The target was desulfoferrodoxin from Erysipelotrichia, possibly a single domain of the full protein. Its sequence was: MRFYKCDICGNFVAMVEDSGVNPFCCGQKMTEVVANTQEEVATEKHIPVIEVKDNKAIITVGDVLHPMIKVHWIEWILLVTTEGNKRKVLSPNDAPVAEFALLPNEKVLSAYAYCNLHGLWKRDNN

The site was made mostly of loops, combining the target's stretch from proline to histidine in the middle of the chain with a neighbouring leucine and histidine near its C-terminus. The binder was a 119-residue nanobody, numbered here sequentially along the chain and not by an antibody scheme. It started as: QVQLAETGGGLVQPGGARTLSCAASESDFEKYLMGWYRQAPGKPRELVAEIDSEGDSAYGDSLKGRFTISRDNAANTVNLQMNNLAPEDTALYYCNAIRKRGSKAYDYWGQGTQVTVSS

Structure prediction before any mutation:
């Protein structure tokens, strides 16, 4: 799944149907947001942890819990499965955790988390 | 670019208390999210506490109640009060400052101050 951000207005988009053409916003190409590119801030564990149990996927951000305050929080968690994708929006003061119900035979492929300060992070479920 | 200087580390007995202080060399101190992180040998760096310019704060797991972060925007300082210290609190403690400029956030780090709790 590819993500883009407008450097002018801050619009953030995910490519639901991806033609390979870069989207434009505010008269210019949007900037692709690539997961796991903020290596200098790896002291916080931003990479999601995936646990599958009892027909649920439990996504925790990360090995050490991420802060959840108004100026610094995980904005959302997105799960990619064999059935599509699911997104949980989080607020400050929520735990940095999302639970997703799974259908029978639904497999988890990856999880994304977005930090308002440190960008996009992902884990592939290999 | 902000410069950060930590003080207050040292050797402490179990059950003891210690206050760490961080001085920031920046006129725009109120624009920063301030925090304390720690790193024990062989462990990843972890959040201890952070505090925004309005005093809203977050703490690492199980640290709330023992540790208290505070800031003085007039003095450009952030403090960490640590109570009931135990050997597992032994670590290098780093001051951290984060500022958002446009769509990007930038982290700044101090050199760290060592806290050692005798076993």
């Amino acid at each position: 799944m590819r993500f883009y951000k407008c450097d002018i207005c801050g619009n953030f988009v995910a490519m639901v149907e991806d033609s390979g053409v870069n989207p434009f916003c505010c008269g210019q190409k949007m900037t692709e947001v690539v997961a796991n590119t903020q290596e200098e801030v790896a002291t916080e564990k931003h990479i999601p942890v995936i646990e599958v149990k009892d027909n649920k996927a439990i996504i925790t951000v990360g090995d050490v819990l991420h802060p959840m305050i108004k100026v610094h929080w995980i904005e959302w968690i997105l799960l990619v499965t064999t059935e599509g994708n699911k997104r949980k929006v989080l607020s400050p003061n929520d735990a940095p955790v999302a639970e997703f119900a799974l259908l029978p035979n639904e497999k988890v492929l990856s999880a994304y988390a977005y930090c308002n300060l440190h960008g996009l992070w992902k884990r592939d479920n290999n | 670019q902000v410069q950060l200087a930590e003080t207050g580390g040292g050797l402490v007995q179990p059950g003891g208390a210690r206050t760490l202080s961080c001085a920031a060399s920046e006129s725009d101190f109120e624009k920063y999210l301030m925090g304390w992180y720690r790193q024990a040998p062989g462990k990843p760096r972890e959040l201890v506490a952070e505090i925004d310019s309005e005093g809203d704060s977050a703490y690492g797991d199980s640290l709330k109640g023992r540790f208290t972060i505070s800031r003085d925007n007039a003095a450009n300082t952030v403090n960490l009060q640590m109570n009931n210290l135990a050997p597992e609190d032994t670590a290098l403690y780093y001051c951290n400052a984060i500022r958002k400029r446009g769509s990007k956030a930038y982290d700044y780090w101090g050199q760290g101050t060592q806290v050692t709790v005798s076993s």

Every structure and binding outcome described here was estimated by computation, and none was measured.

In the starting model, the binder's L33 (CDR1), L47 (framework), E50 and D52 (both CDR2) together covered target P67, I69, V71 and H72, with E50 hydrogen-bonded to H72. From CDR3, I98 and A105 rested on target L117, while D107 touched target V41 and hydrogen-bonded to target H118. Each step changed the parent, meaning the best design up to that point.

## Step 1: L33->R + I98->V

L33->R + I98->V likely disfavored complex formation, and strongly. The binder's L33 had lain against target V71 and H72, and I98 against target L117, but the variant could not be placed reliably. Arginine brought charge to a largely nonpolar contact and valine shortened another, so either could have been responsible. The parent stayed.

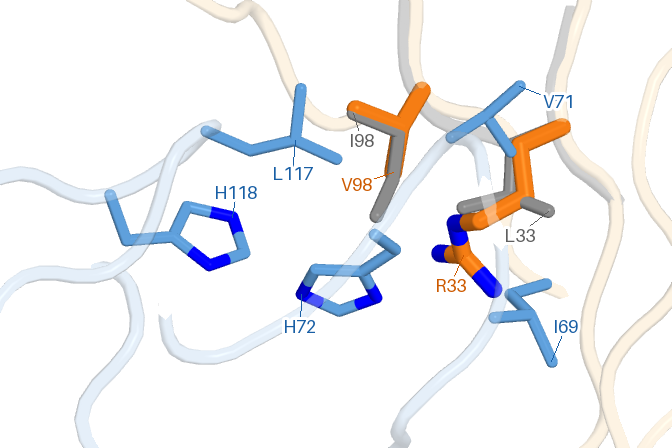
L33->R + I98->V laid onto the parent's pose near target V71, H72 and L117, with old side chains gray, new ones orange and target residues blue. The close-ups each come from a single predicted structure, whose polar contacts are dashed; the description keeps to bonds found in a majority of the models.

## Step 2: D56->E

The predicted effect of D56->E on binding was an improvement over the parent. In CDR2, the aspartate had only grazed target I69 and K70. Glutamate, one methylene longer, settled against I69 and hydrogen-bonded to the K70 backbone, which suggested that reach had been limiting. The pose also shifted, bringing binder A58 onto target P67 and binder D61 onto target V64. This variant became the parent.

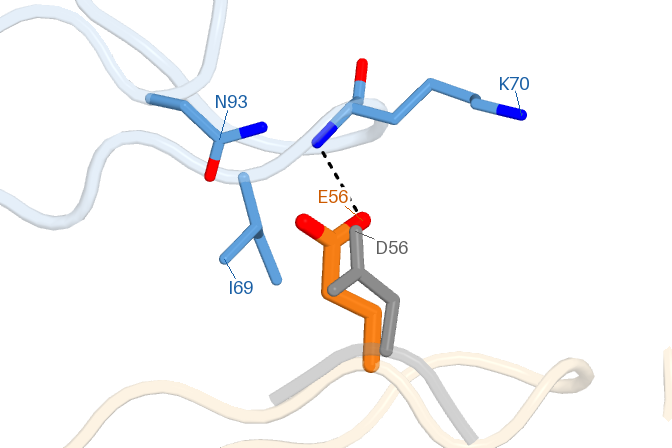
D56->E with target I69, K70 and N93.

## Step 3: E56->I + D107->L

After E56->I + D107->L, the modelled affinity was much lower, and no trustworthy pose emerged. Neither aliphatic side chain could supply the hydrogen bond it replaced, from E56 to the target K70 backbone or from D107 to target H118. Losing both was a plausible cause, though their shares could not be separated. The parent was kept.

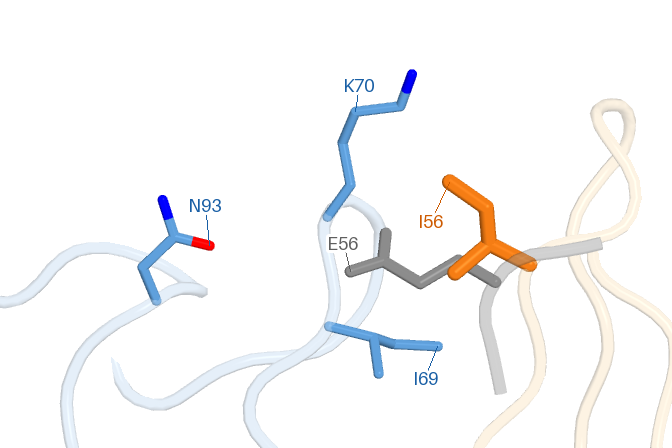
E56->I with target I69, K70 and N93.

## Step 4: K100->S + K104->N

The computed change in binding for K100->S + K104->N was a large decrease. In CDR3, K100 had leaned on target L117, which serine scarcely reached, and the faint contact of K104 with target D7 faded. The bond from binder E56 to the target K70 backbone also disappeared. A lysine's hydrocarbon stem can cover a leucine, so lost packing may have contributed. Neither change was carried forward.

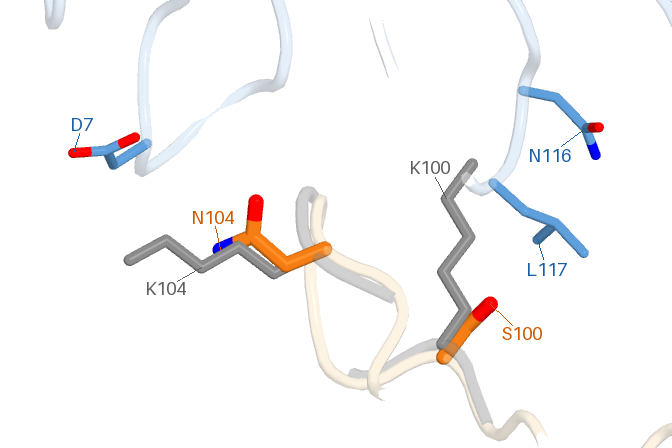
K100->S + K104->N with target D7, N116 and L117.

## Step 5: E56->R + K104->R

E56->R + K104->R likely disfavored complex formation. R56 lay against target K70, putting positive charges together and giving up the glutamate's backbone bond and I69 contact. R104 found no lasting partner. Elsewhere, binder D61 moved from target V64 to L65, binder D107 pressed on target H118, and binder S103 lost a backbone hydrogen bond to target K5. Repulsion was a reasonable but unisolated explanation, and the parent stayed.

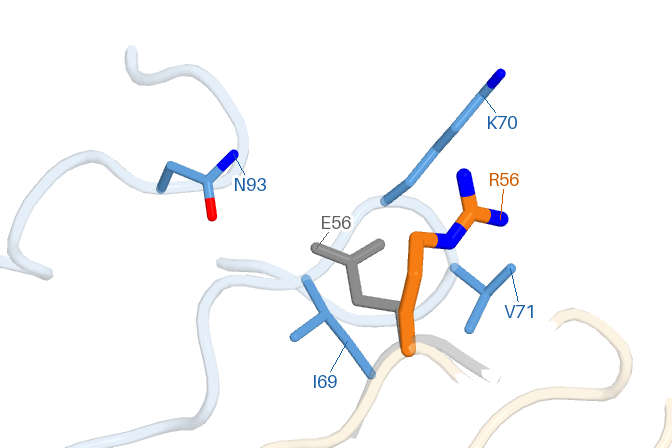
E56->R with target I69, K70, V71 and N93.

## Step 6: E50->L + I98->L

Judged against the parent, E50->L + I98->L gave a large reduction in predicted binding, with no dependable pose. Binder E50 had done two jobs, lying across target P67, I69 and H72 while hydrogen-bonding to H72, and leucine could not form that bond. Moving the branch point at position 98 may also have spoiled the fit to target L117. Both changes were dropped.

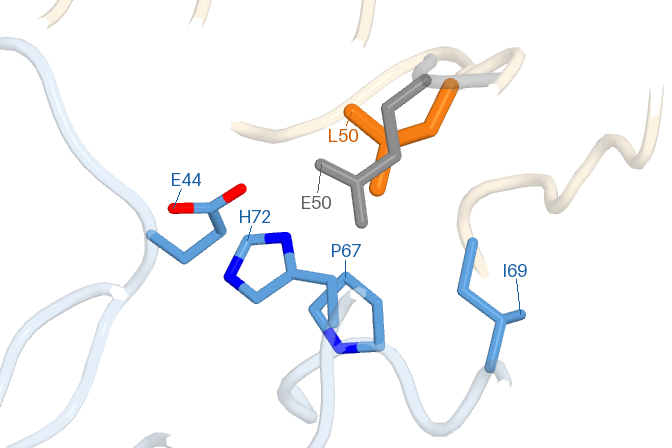
E50->L with target E44, P67, I69 and H72.

## Step 7: L33->P + K104->S

After L33->P + K104->S, the expected affinity was far lower, and the binder's placement was uncertain. K104 had only brushed target D7, whereas L33 had covered target V71 and H72. Proline was therefore the likelier suspect, since it is shorter and can distort the backbone, but it was not tested alone. The parent remained.

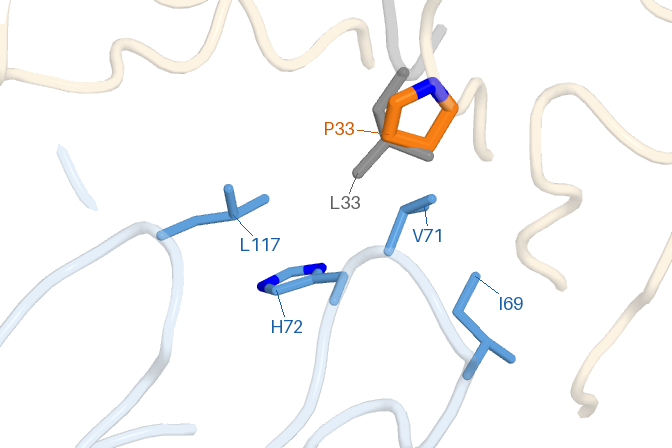
L33->P with target I69, V71, H72 and L117.

## Step 8: E56->M + A58->T

For E56->M + A58->T, the prediction was a steep fall in binding, without a credible pose. Methionine offered length but no carboxylate for the target K70 backbone. Threonine added a branched, polar group where the small A58 had met target P67. Either could have unsettled CDR2, and neither was retained.

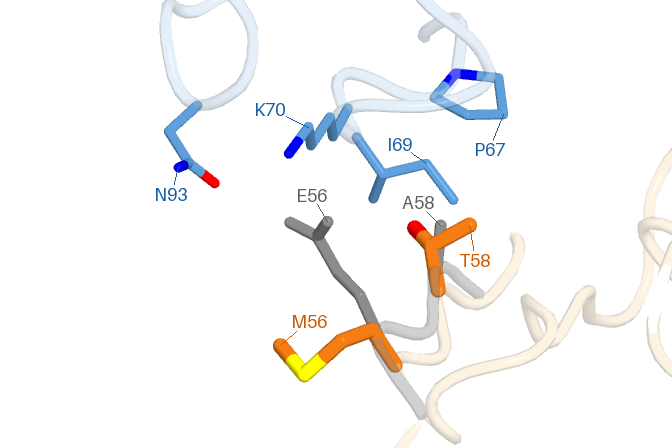
E56->M + A58->T with target P67, I69, K70 and N93.

## Step 9: I98->Y + D107->S

I98->Y + D107->S likely worked strongly against complex formation, and the model found no reliable arrangement. Tyrosine may have been too bulky for the place I98 occupied against target L117, and serine may have been too short to inherit the bond from D107 to target H118. The parent stayed.

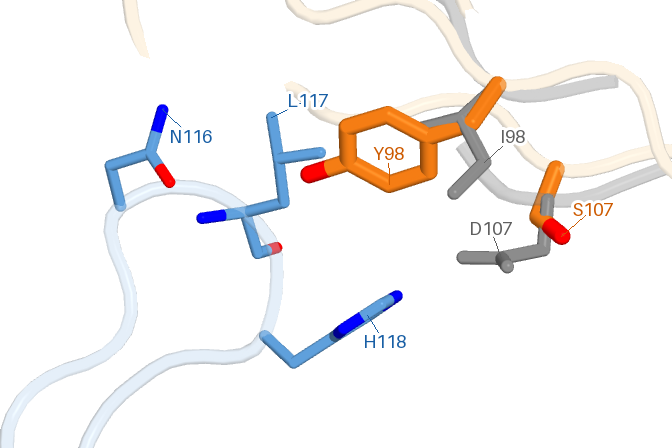
I98->Y + D107->S laid onto the parent's pose near target N116, L117 and H118.

## Step 10: S57->T + G102->R

The modelled effect of S57->T + G102->R was an improvement in binding. In CDR2, threonine skimmed target I69 just as serine had. In CDR3, arginine came lightly against target D7 and I8, where glycine had had no steady partner, and framework Y37 gained contact with target K45. A positive charge near D7 may have helped, but these light contacts did not fully explain the gain. Both changes entered the new parent.

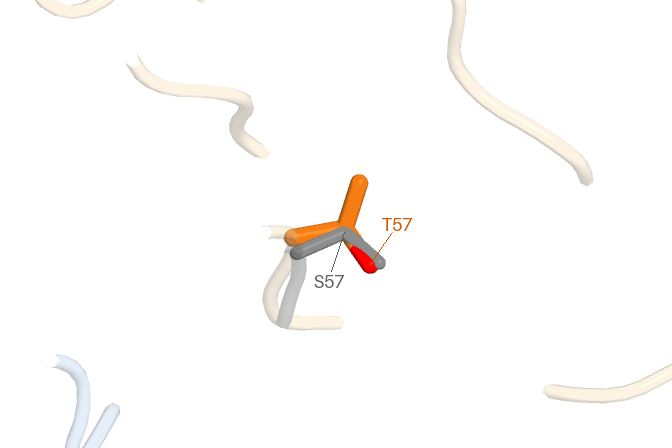
S57->T, with no target residue close enough to be drawn.

## Step 11: D52->A + S103->V

After D52->A + S103->V, the predicted affinity was higher. Alanine mostly withdrew from target V71, though it also removed a charge beside that nonpolar residue. In CDR3, serine had rested on target D7, while valine covered both D7 and G10 and made a backbone hydrogen bond to target K5. Binder Y37 also reached target A42. Valine favors an extended backbone, which might have steadied the bond, but credit belonged to the pair. This variant became the parent.

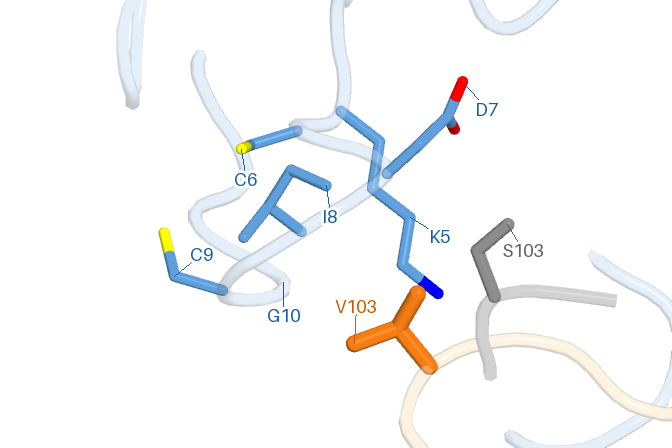
S103->V with target K5, C6, D7, I8, C9 and G10.

## Step 12: R99->W

The computed change in binding for R99->W was essentially none. Neither side chain at this CDR3 position held a persistent contact with the target, so the large aromatic ring apparently had nothing to cover. The parent kept R99.

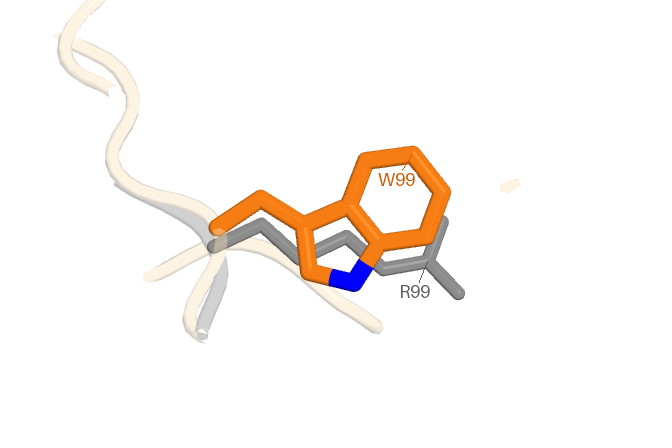
R99->W, with no target residue near enough to be drawn.

## Step 13: E50->Y + T57->F

E50->Y + T57->F likely disfavored complex formation by a wide margin. Y50 still touched target P67 and H72, but lost I69 and exchanged the H72 hydrogen bond for one to target E44. F57 still only grazed target I69. In the framework, Y37 also bonded to target E44 but left A42 and K45, and L47 left K45. The new bonds apparently did not repay these losses, and the parent stayed.

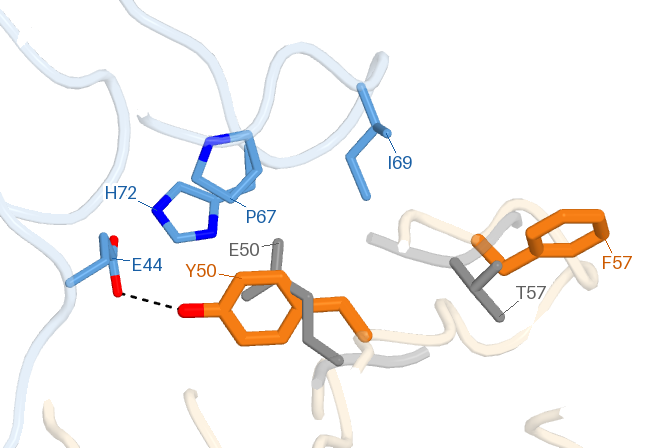
E50->Y + T57->F with target E44, P67, I69 and H72.

## Step 14: A58->L + D107->P

Relative to the parent, A58->L + D107->P sharply reduced predicted binding and left the pose unresolved. Leucine may have crowded target P67, where alanine had fitted. Proline removed the side-chain bond to target H118 and would also have constrained the CDR3 backbone. Neither change was kept.

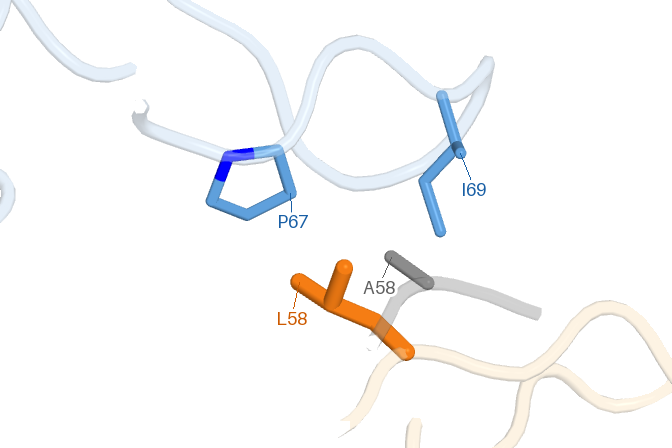
A58->L with target P67 and I69.

## Step 15: D107->E

After D107->E, the expected affinity was about the same. Glutamate preserved the hydrogen bond to target H118. Binder R45 gained a backbone-to-backbone bond with target A42 and binder I98 reached H118, but Y37 lost target A42 and K45, and binder K100 approached the like-charged target K5. These shifts may have cancelled. Either acid seemed to serve, and the parent kept D107.

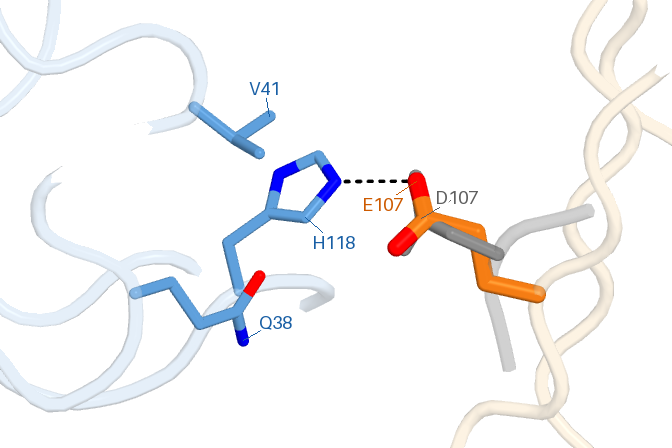
D107->E with target Q38, V41 and H118.

## Step 16: E50->L + A58->L

The predicted change in binding for E50->L + A58->L was a large decrease. Both leucines lay against target P67 and I69, and binder A52 moved onto target V71. However, position 50 lost all contact with target H72, Y37 left target A42 and K45, and L47 left K45. Extra nonpolar packing did not appear to compensate, so the parent remained.

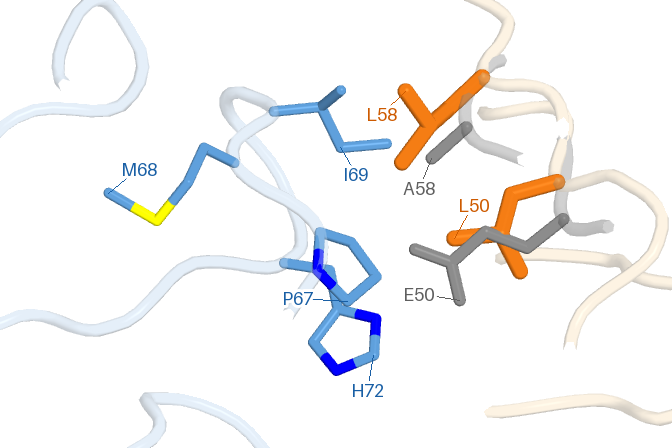
E50->L + A58->L with target P67, M68, I69 and H72.

## Step 17: I98->V + D107->L

I98->V + D107->L likely disfavored complex formation. V98 still met target L117, and L107 lay against target H118 without hydrogen-bonding to it. The lost bond was the clearest difference, consistent with glutamate being tolerated there, although the smaller valine may have contributed. The parent stayed.

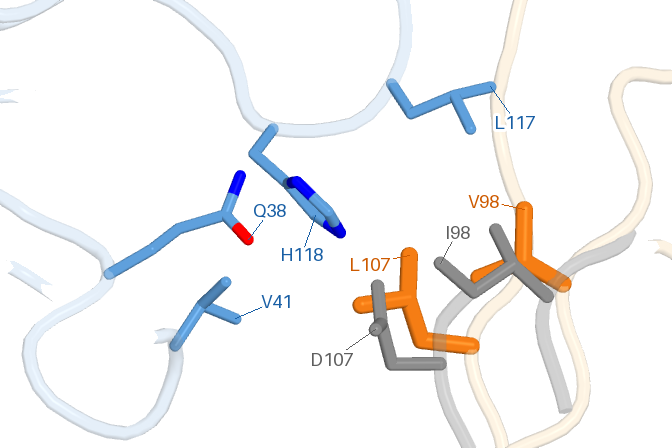
I98->V + D107->L with target Q38, V41, L117 and H118.

## The resulting design

The best design came from step 11 and carried D52->A + D56->E + S57->T + G102->R + S103->V. Its predicted binding was far better than that of the start, and its interface was modelled with confidence. Its sequence was: QVQLAETGGGLVQPGGARTLSCAASESDFEKYLMGWYRQAPGKPRELVAEIASEGETAYGDSLKGRFTISRDNAANTVNLQMNNLAPEDTALYYCNAIRKRRVKAYDYWGQGTQVTVSS

In this model, binder R102 hydrogen-bonded to the backbone of target I8, binder D61 to the backbone of target L65, and framework P44 touched target E44.

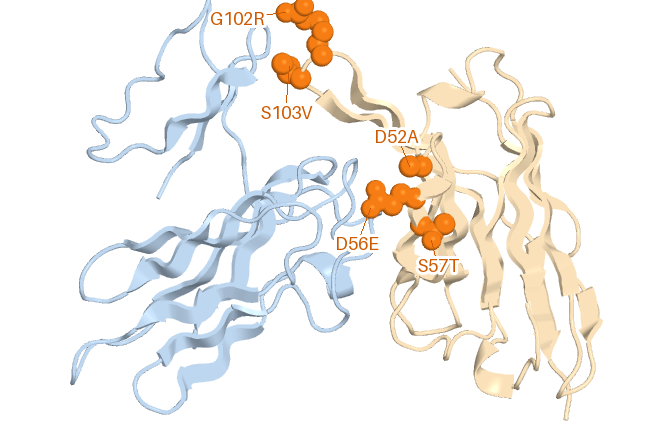
The whole final complex, with the target pale blue, the binder pale orange and side chains that differ from the start as orange spheres.

## What the target wanted

The predictions favored acidic binder side chains as hydrogen-bond partners: E50 for target H72, E56 for the target K70 backbone, and aspartate or glutamate at 107 for target H118. Around these, they favored modest nonpolar side chains, with L33 on target V71 and H72, L47 and A58 on target P67, and I98 and A105 on target L117. R102 and V103 extended the interface over target K5 to G10, while framework Y37 covered target A42 and K45.

The predictions argued against replacing those acids with nonpolar residues, placing a positive charge beside target K70, enlarging A58, shortening K100, or putting arginine or proline at 33. Bulk at position 99 brought no predicted gain. Because only D56->E, R99->W and D107->E were tested alone, the preferences at other positions remained inferences from paired changes.